Target: TfoX N-terminal domain-containing protein from Actinomycetes, possibly a single domain of it.

Target sequence: MDASSGSRIDLLEVVAAALAEEAPVTVGTMFRSPGIRSGTKIVAFLGHGGRLIVKVPHARVVALIETGEGEAVTMGARTMREWVALPPGAEDDQTLERWVPLAKEALEFVGSA

Starting minibinder sequence: MTREEAERELVRLARRVMSYYARAAQAKAEGGSPERIERLARKGAELMIEFVELFERSDVSFEAVFAGFAQ

Nothing here is measured in a lab: every structure and every outcome is a computed prediction.

Variant E46R, assessed against the target, shows a predicted loss in affinity. In the starting binder, E46 on helix 2 rests against the target's loop residues T74 and M75. With arginine there, the binder cannot be placed reliably, so no new contacts are available to explain the loss. The longer side chain or the reversed charge could be responsible. The start remains the running best.

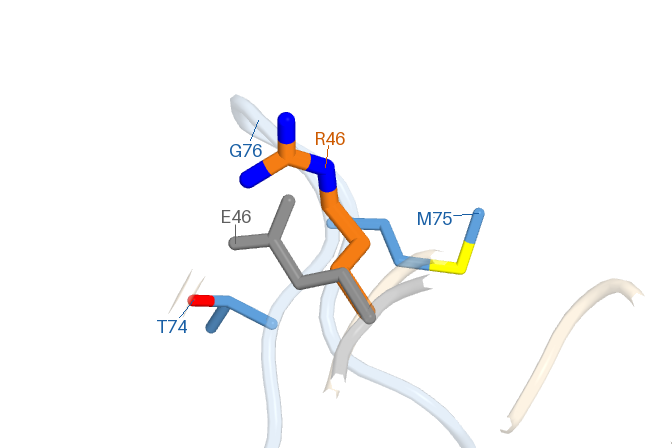
E46R laid onto the earlier design's pose, with the old side chain in gray, the new one in orange and target residues T74, M75 and G76 in blue. In every panel, a dashed line is a polar contact in that particular model; only those that persist from model to model count as bonds in the text.

In the I49F variant, the binder's predicted hold on the target is weaker. I49, on helix 2, sits in a hydrophobic patch formed by the target's F45, V73 and W83. Phenylalanine is also nonpolar, but the modelled complex becomes uncertain. A plausible reading is that the patch cannot accommodate a large, rigid ring. Isoleucine stays.

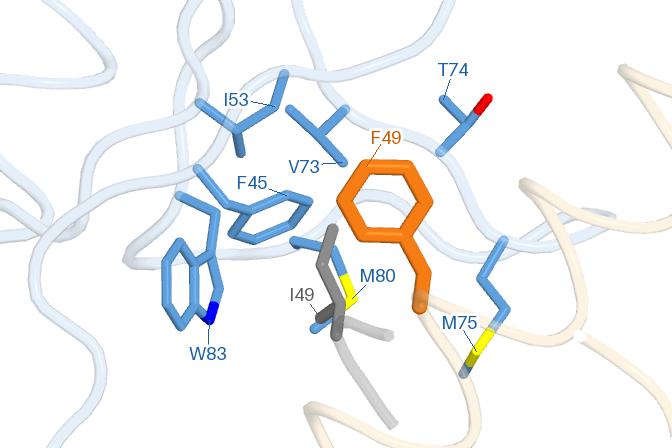
I49F among target residues including F45, V73, M75 and W83.

With E56D, the binder is expected to bind the target more readily. This helix 2 residue keeps its salt bridge to the target's K55, and the shorter aspartate also lies against that lysine, despite the like charge of target E82 nearby. Elsewhere, binder M48 and V52 gain contacts while several on helix 1 drop away. A less flexible acid may form the same ion pair at lower cost. This design becomes the running best.

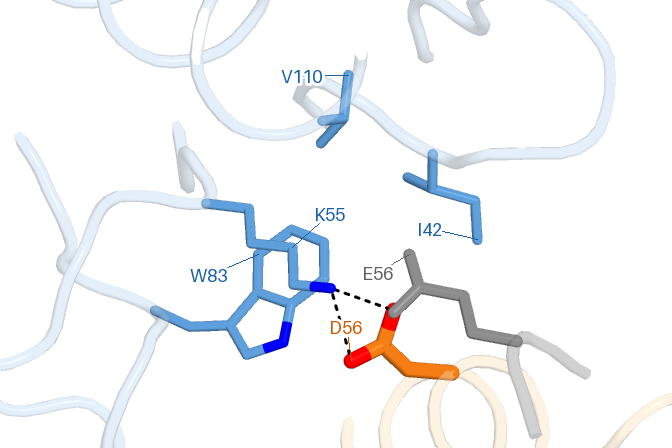
E56D with target residues I42, K55, W83 and V110.

Variant Y21K/E38D/F66Q shows a large predicted gain in affinity. On helix 1, Y21 only leans on the target's R32, whereas K21 contacts both R32 and S33 and donates hydrogen bonds to S33 and the R32 backbone. On helix 2, D38 preserves the hydrogen bond to target H48. On helix 3, Q66 gives up most of the contact that F66 makes with target F31. The lysine's new bonds are an attractive explanation, but no substitution is tested alone. All three are carried forward.

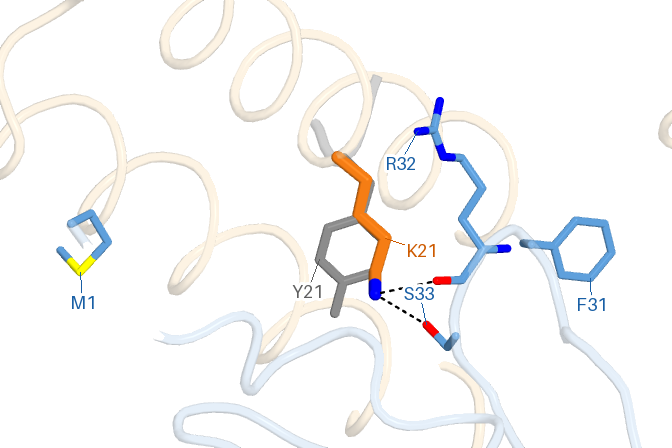
Y21K with target residues M1, F31, R32 and S33.

In the V17I variant, the modelled hold on the target is much weaker. V17, on helix 1, only grazes the target's F31 and S33, and isoleucine makes no lasting contact at all. Its binder neighbours A14 and M18 both lose target F31, and binder M48 shifts from target M30 to F31. The extra methyl group may disturb how the helices settle around that ring. Valine is kept.

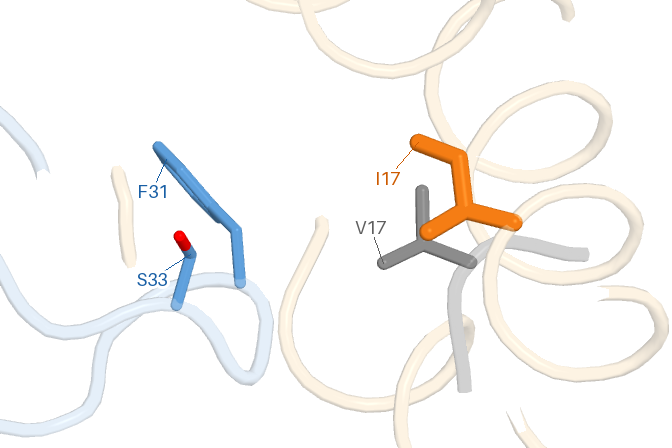
V17I beside target residues F31 and S33.

Carrying M18Q/A45H/V65T, the binder is predicted to bind far less readily. Q18 on helix 1 retains little of methionine's contact with the target's F31 and R32, and T65 on helix 3 loses valine's contact with F31. H45 on helix 2 meets target H48, as alanine does. Two more polar side chains may cover the F31 ring poorly, though the histidine's share cannot be separated out. The running best is unchanged.

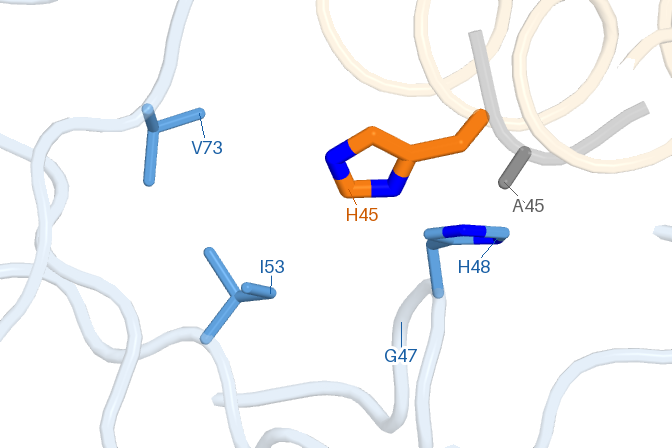
A45H with target residues G47, H48, I53 and V73.

Variant A14E shows a large loss in computed affinity. This helix 1 position touches the target's F31 with either side chain, but binder M18 now loses that ring, and binder A45 and D56 lose their packing against target H48 and K55, respectively. A larger, charged residue probably fits badly so close to the aromatic ring and shifts the binder. Alanine stays.

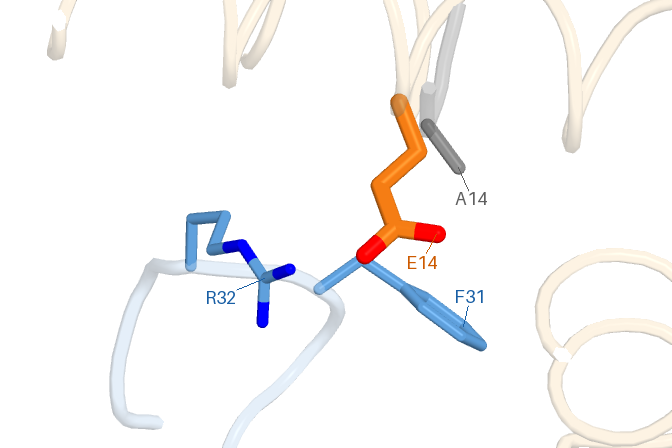
A14E next to target residues F31 and R32.

In the V52R/E53D/F62D variant, the predicted hold is far weaker. On helix 2, V52 nestles among the target's I42, F45 and W83. Arginine loses W83 and hydrogen-bonds to target S33, but brings its charge close to target R37. Binder D53 forms a salt bridge with target R78, and D62 on helix 3 forms one with R37 while giving up target F31. The new polar bonds apparently do not repay the lost hydrophobic packing, and none of these substitutions is kept.

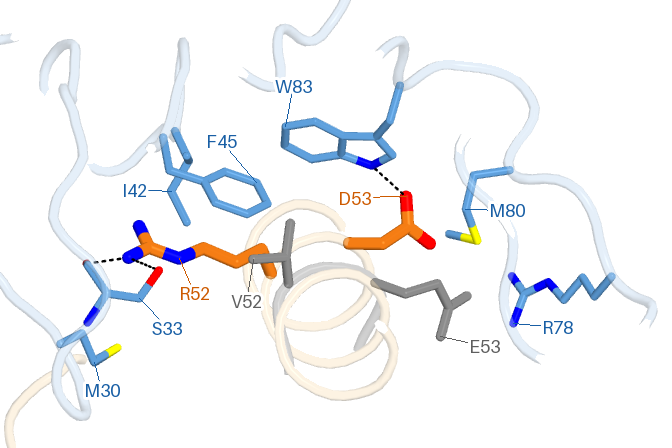
V52R/E53D with target residues including S33, I42, F45, R78 and W83.

With F55Q, the binder is expected to bind much less readily. F55, on helix 2, lies against the target's I42, and glutamine exchanges that contact for a hydrogen bond to the backbone of target T40. Such a bond often gains little, because both partners must first give up water, so the loss of nonpolar surface likely dominates. Phenylalanine is retained.

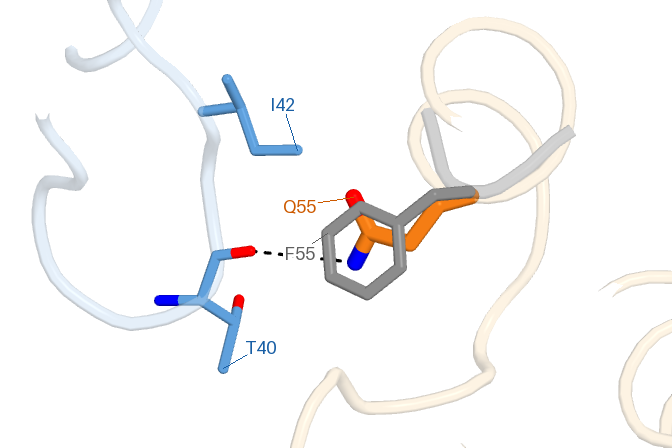
F55Q with target residues T40 and I42.

Variant E63Y shows a steep predicted drop in affinity. E63, on helix 3, forms a salt bridge with the target's R37, while the uncharged tyrosine finds no stable partner on the target. No other contact changes, which points to the missing ion pair as the cause. The running best keeps its glutamate.

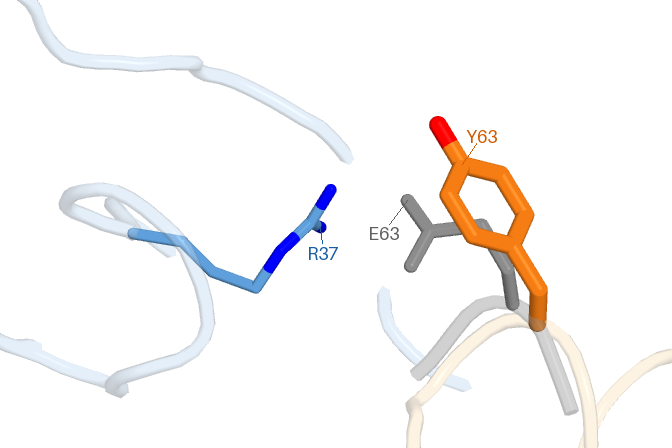
E63Y beside target residue R37.

In the F62A/E63G/F69I variant, the binder's computed hold is weaker. All three substitutions lie on helix 3. F62 spans the target's M30, F31 and R37, but alanine only brushes M30. G63 removes the salt bridge to R37, while I69 still reaches F31. The lost ring, the lost charge and glycine's tendency to loosen helices could each contribute, although the contacts do not explain why the setback is milder than with E63Y alone. The design is set aside.

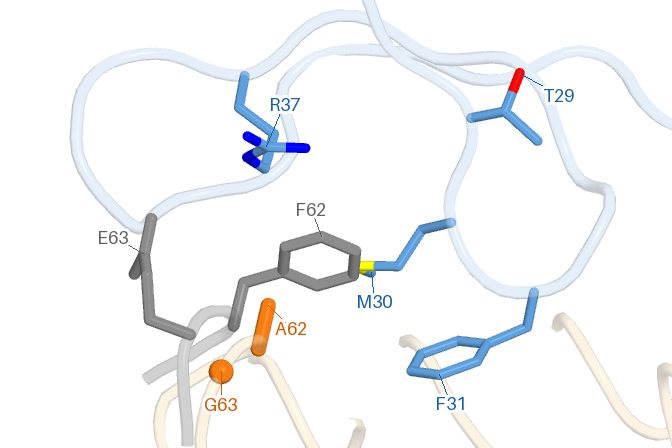
F62A/E63G with target residues T29, M30, F31 and R37.

With A14F, the binder is predicted to bind far less readily. The new ring on helix 1 still contacts the target's F31, but binder F69 loses that residue and binder M48 loses target M30. Since a charged and an aromatic replacement both do badly here, size is the likely shared problem. Alanine again stays.

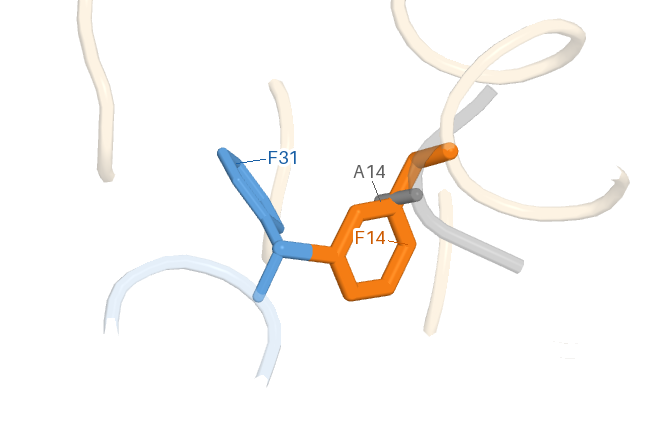
A14F beside target residue F31.

Variant M18V/I49W/F62Q shows a large predicted loss in affinity. It alters a contact on every helix: binder M18 with target F31 and R32, binder I49 with target F45 and V73, and binder F62 with target M30, F31 and R37. No dependable arrangement of the complex emerges, so the new contacts are unknown. Crowding by tryptophan would agree with the I49F result, but the other substitutions may matter as much. None is carried forward.

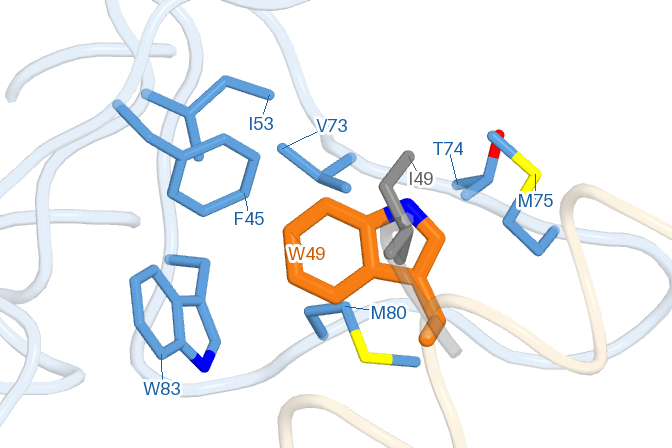
I49W among target residues including F45, V73, M80 and W83.

In the A22S/V52A/F55I variant, the modelled hold is essentially unchanged. Position 22 on helix 1 only skims the target's R32, before and after. On helix 2, A52 keeps target I42 and W83 but loses F45, and I55 leaves I42 for a faint contact with target T40. Smaller side chains that remain nonpolar seem tolerable at 52 and 55, at least in this combination. The running best stays as it is.

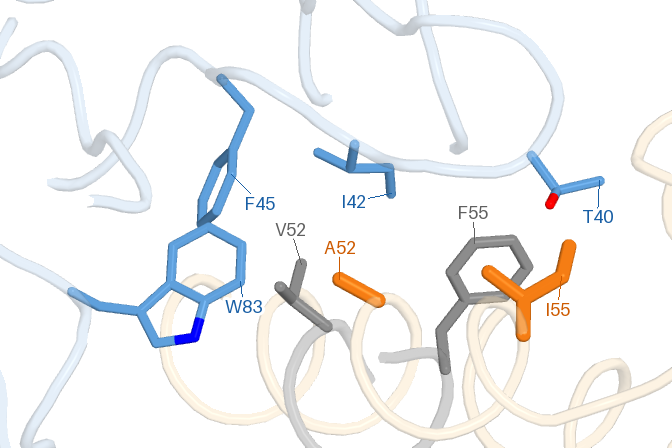
V52A/F55I with target residues T40, I42, F45 and W83.

With M18E, the binder is expected to bind the target more readily. Like methionine, glutamate at this helix 1 position lies along the target's F31 and R32, and it adds a salt bridge to R32. Its methylene groups probably preserve enough packing while its carboxylate complements the arginine. Binder A22 also gains contact with R32, and binder K28 pairs with target D2, although binder K21 loses its hydrogen bond to the R32 backbone. This design becomes the running best.

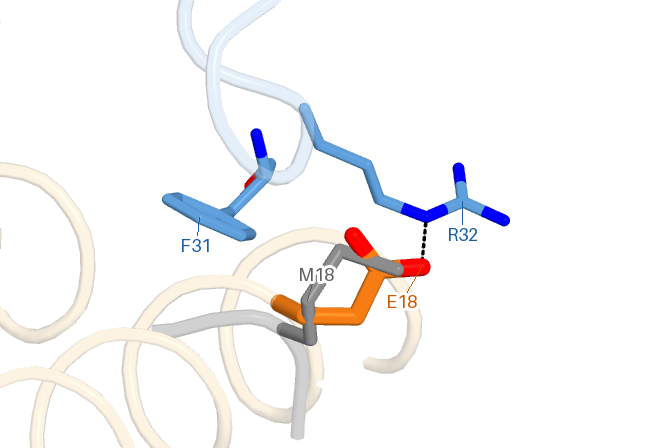
M18E with target residues F31 and R32.

Variant E18R/A41K/D56T shows a large loss in computed affinity. R18 hardly reaches the target's F31 and R32, and T56 hardly reaches target K55, so both salt bridges disappear, as does the one between binder E63 and target R37. K41 on helix 2 makes fuller contact with target H48 than alanine does. Each substitution moves the binder's charge in the positive direction, which likely suits this basic surface poorly. None is kept.

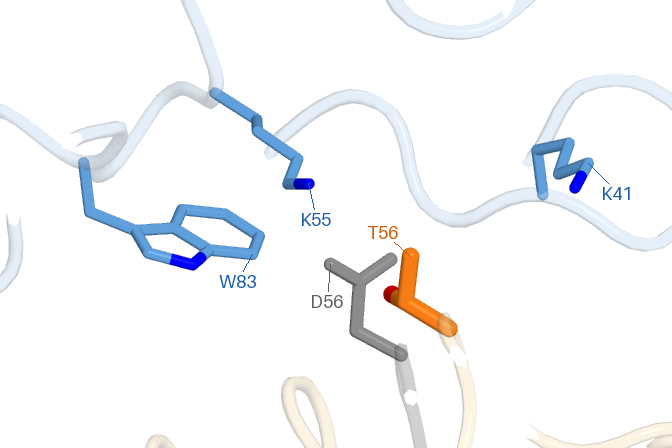
D56T with target residues K41, K55 and W83.

In the M48S variant, the predicted hold on the target is weaker. M48 extends from helix 2 to the target's M30, S33 and F45. Serine hydrogen-bonds to S33 but reaches neither hydrophobic residue, and the salt bridges made by binder K28 and E63 are also lost. The short polar side chain probably leaves a gap that methionine fills, and M48 is retained.

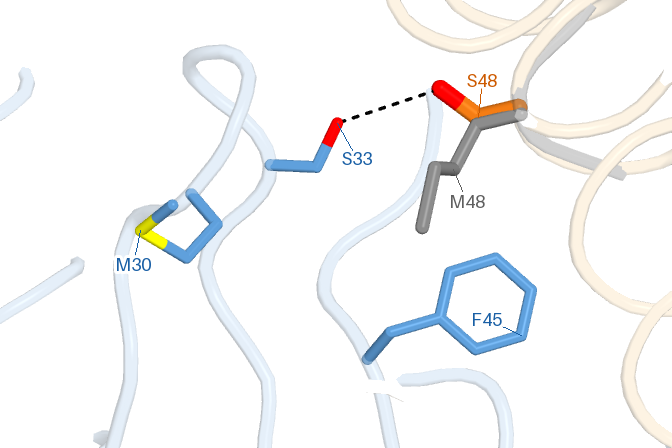
M48S with target residues M30, S33 and F45.

The best design overall is M18E/Y21K/E38D/E56D/F66Q. Its interface is modelled with confidence, and it is predicted to bind far better than the start.

Final sequence: MTREEAERELVRLARRVESYKARAAQAKAEGGSPERIDRLARKGAELMIEFVELFDRSDVSFEAVQAGFAQ

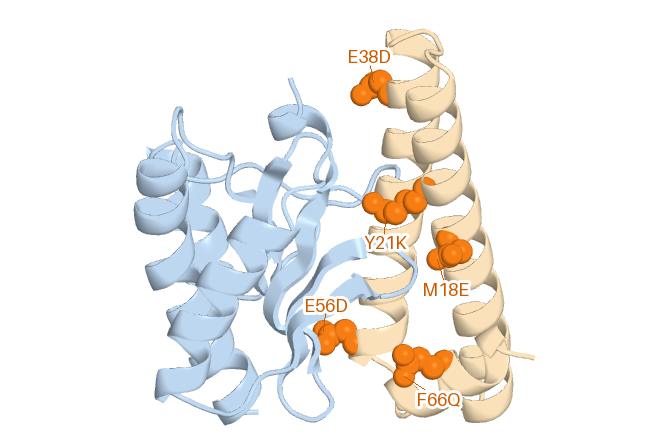
The whole final complex, with the target in pale blue, the binder in pale orange and the side chains that differ from the start as orange spheres.

For this target, the predictions favor a hydrophobic centre fitted closely to size. On helix 2, that means a long nonpolar side chain at 48 for the target's M30 and F45, and isoleucine rather than an aromatic ring at 49 for target F45, V73, M75 and M80. Binder positions 52 and 55 do best when nonpolar, with some room to shrink. Around the target's F31, the favored binder keeps A14 small, V17 no larger, and F62, V65 and F69 hydrophobic, though the evidence for those last three comes only from combined substitutions.

Around that centre, the predictions favor acids facing the target's basic residues: E18 for R32, D56 for K55 and E63 for R37. Lysine at binder position 21, beside target R32 and S33, belongs to a strongly favored combination, and glutamate is preferred over arginine at binder position 46. The changes to avoid are extra bulk at binder positions 14, 17 and 49, removal of the paired acids, and trading hydrophobic contact for a lone hydrogen bond at 48 or 55.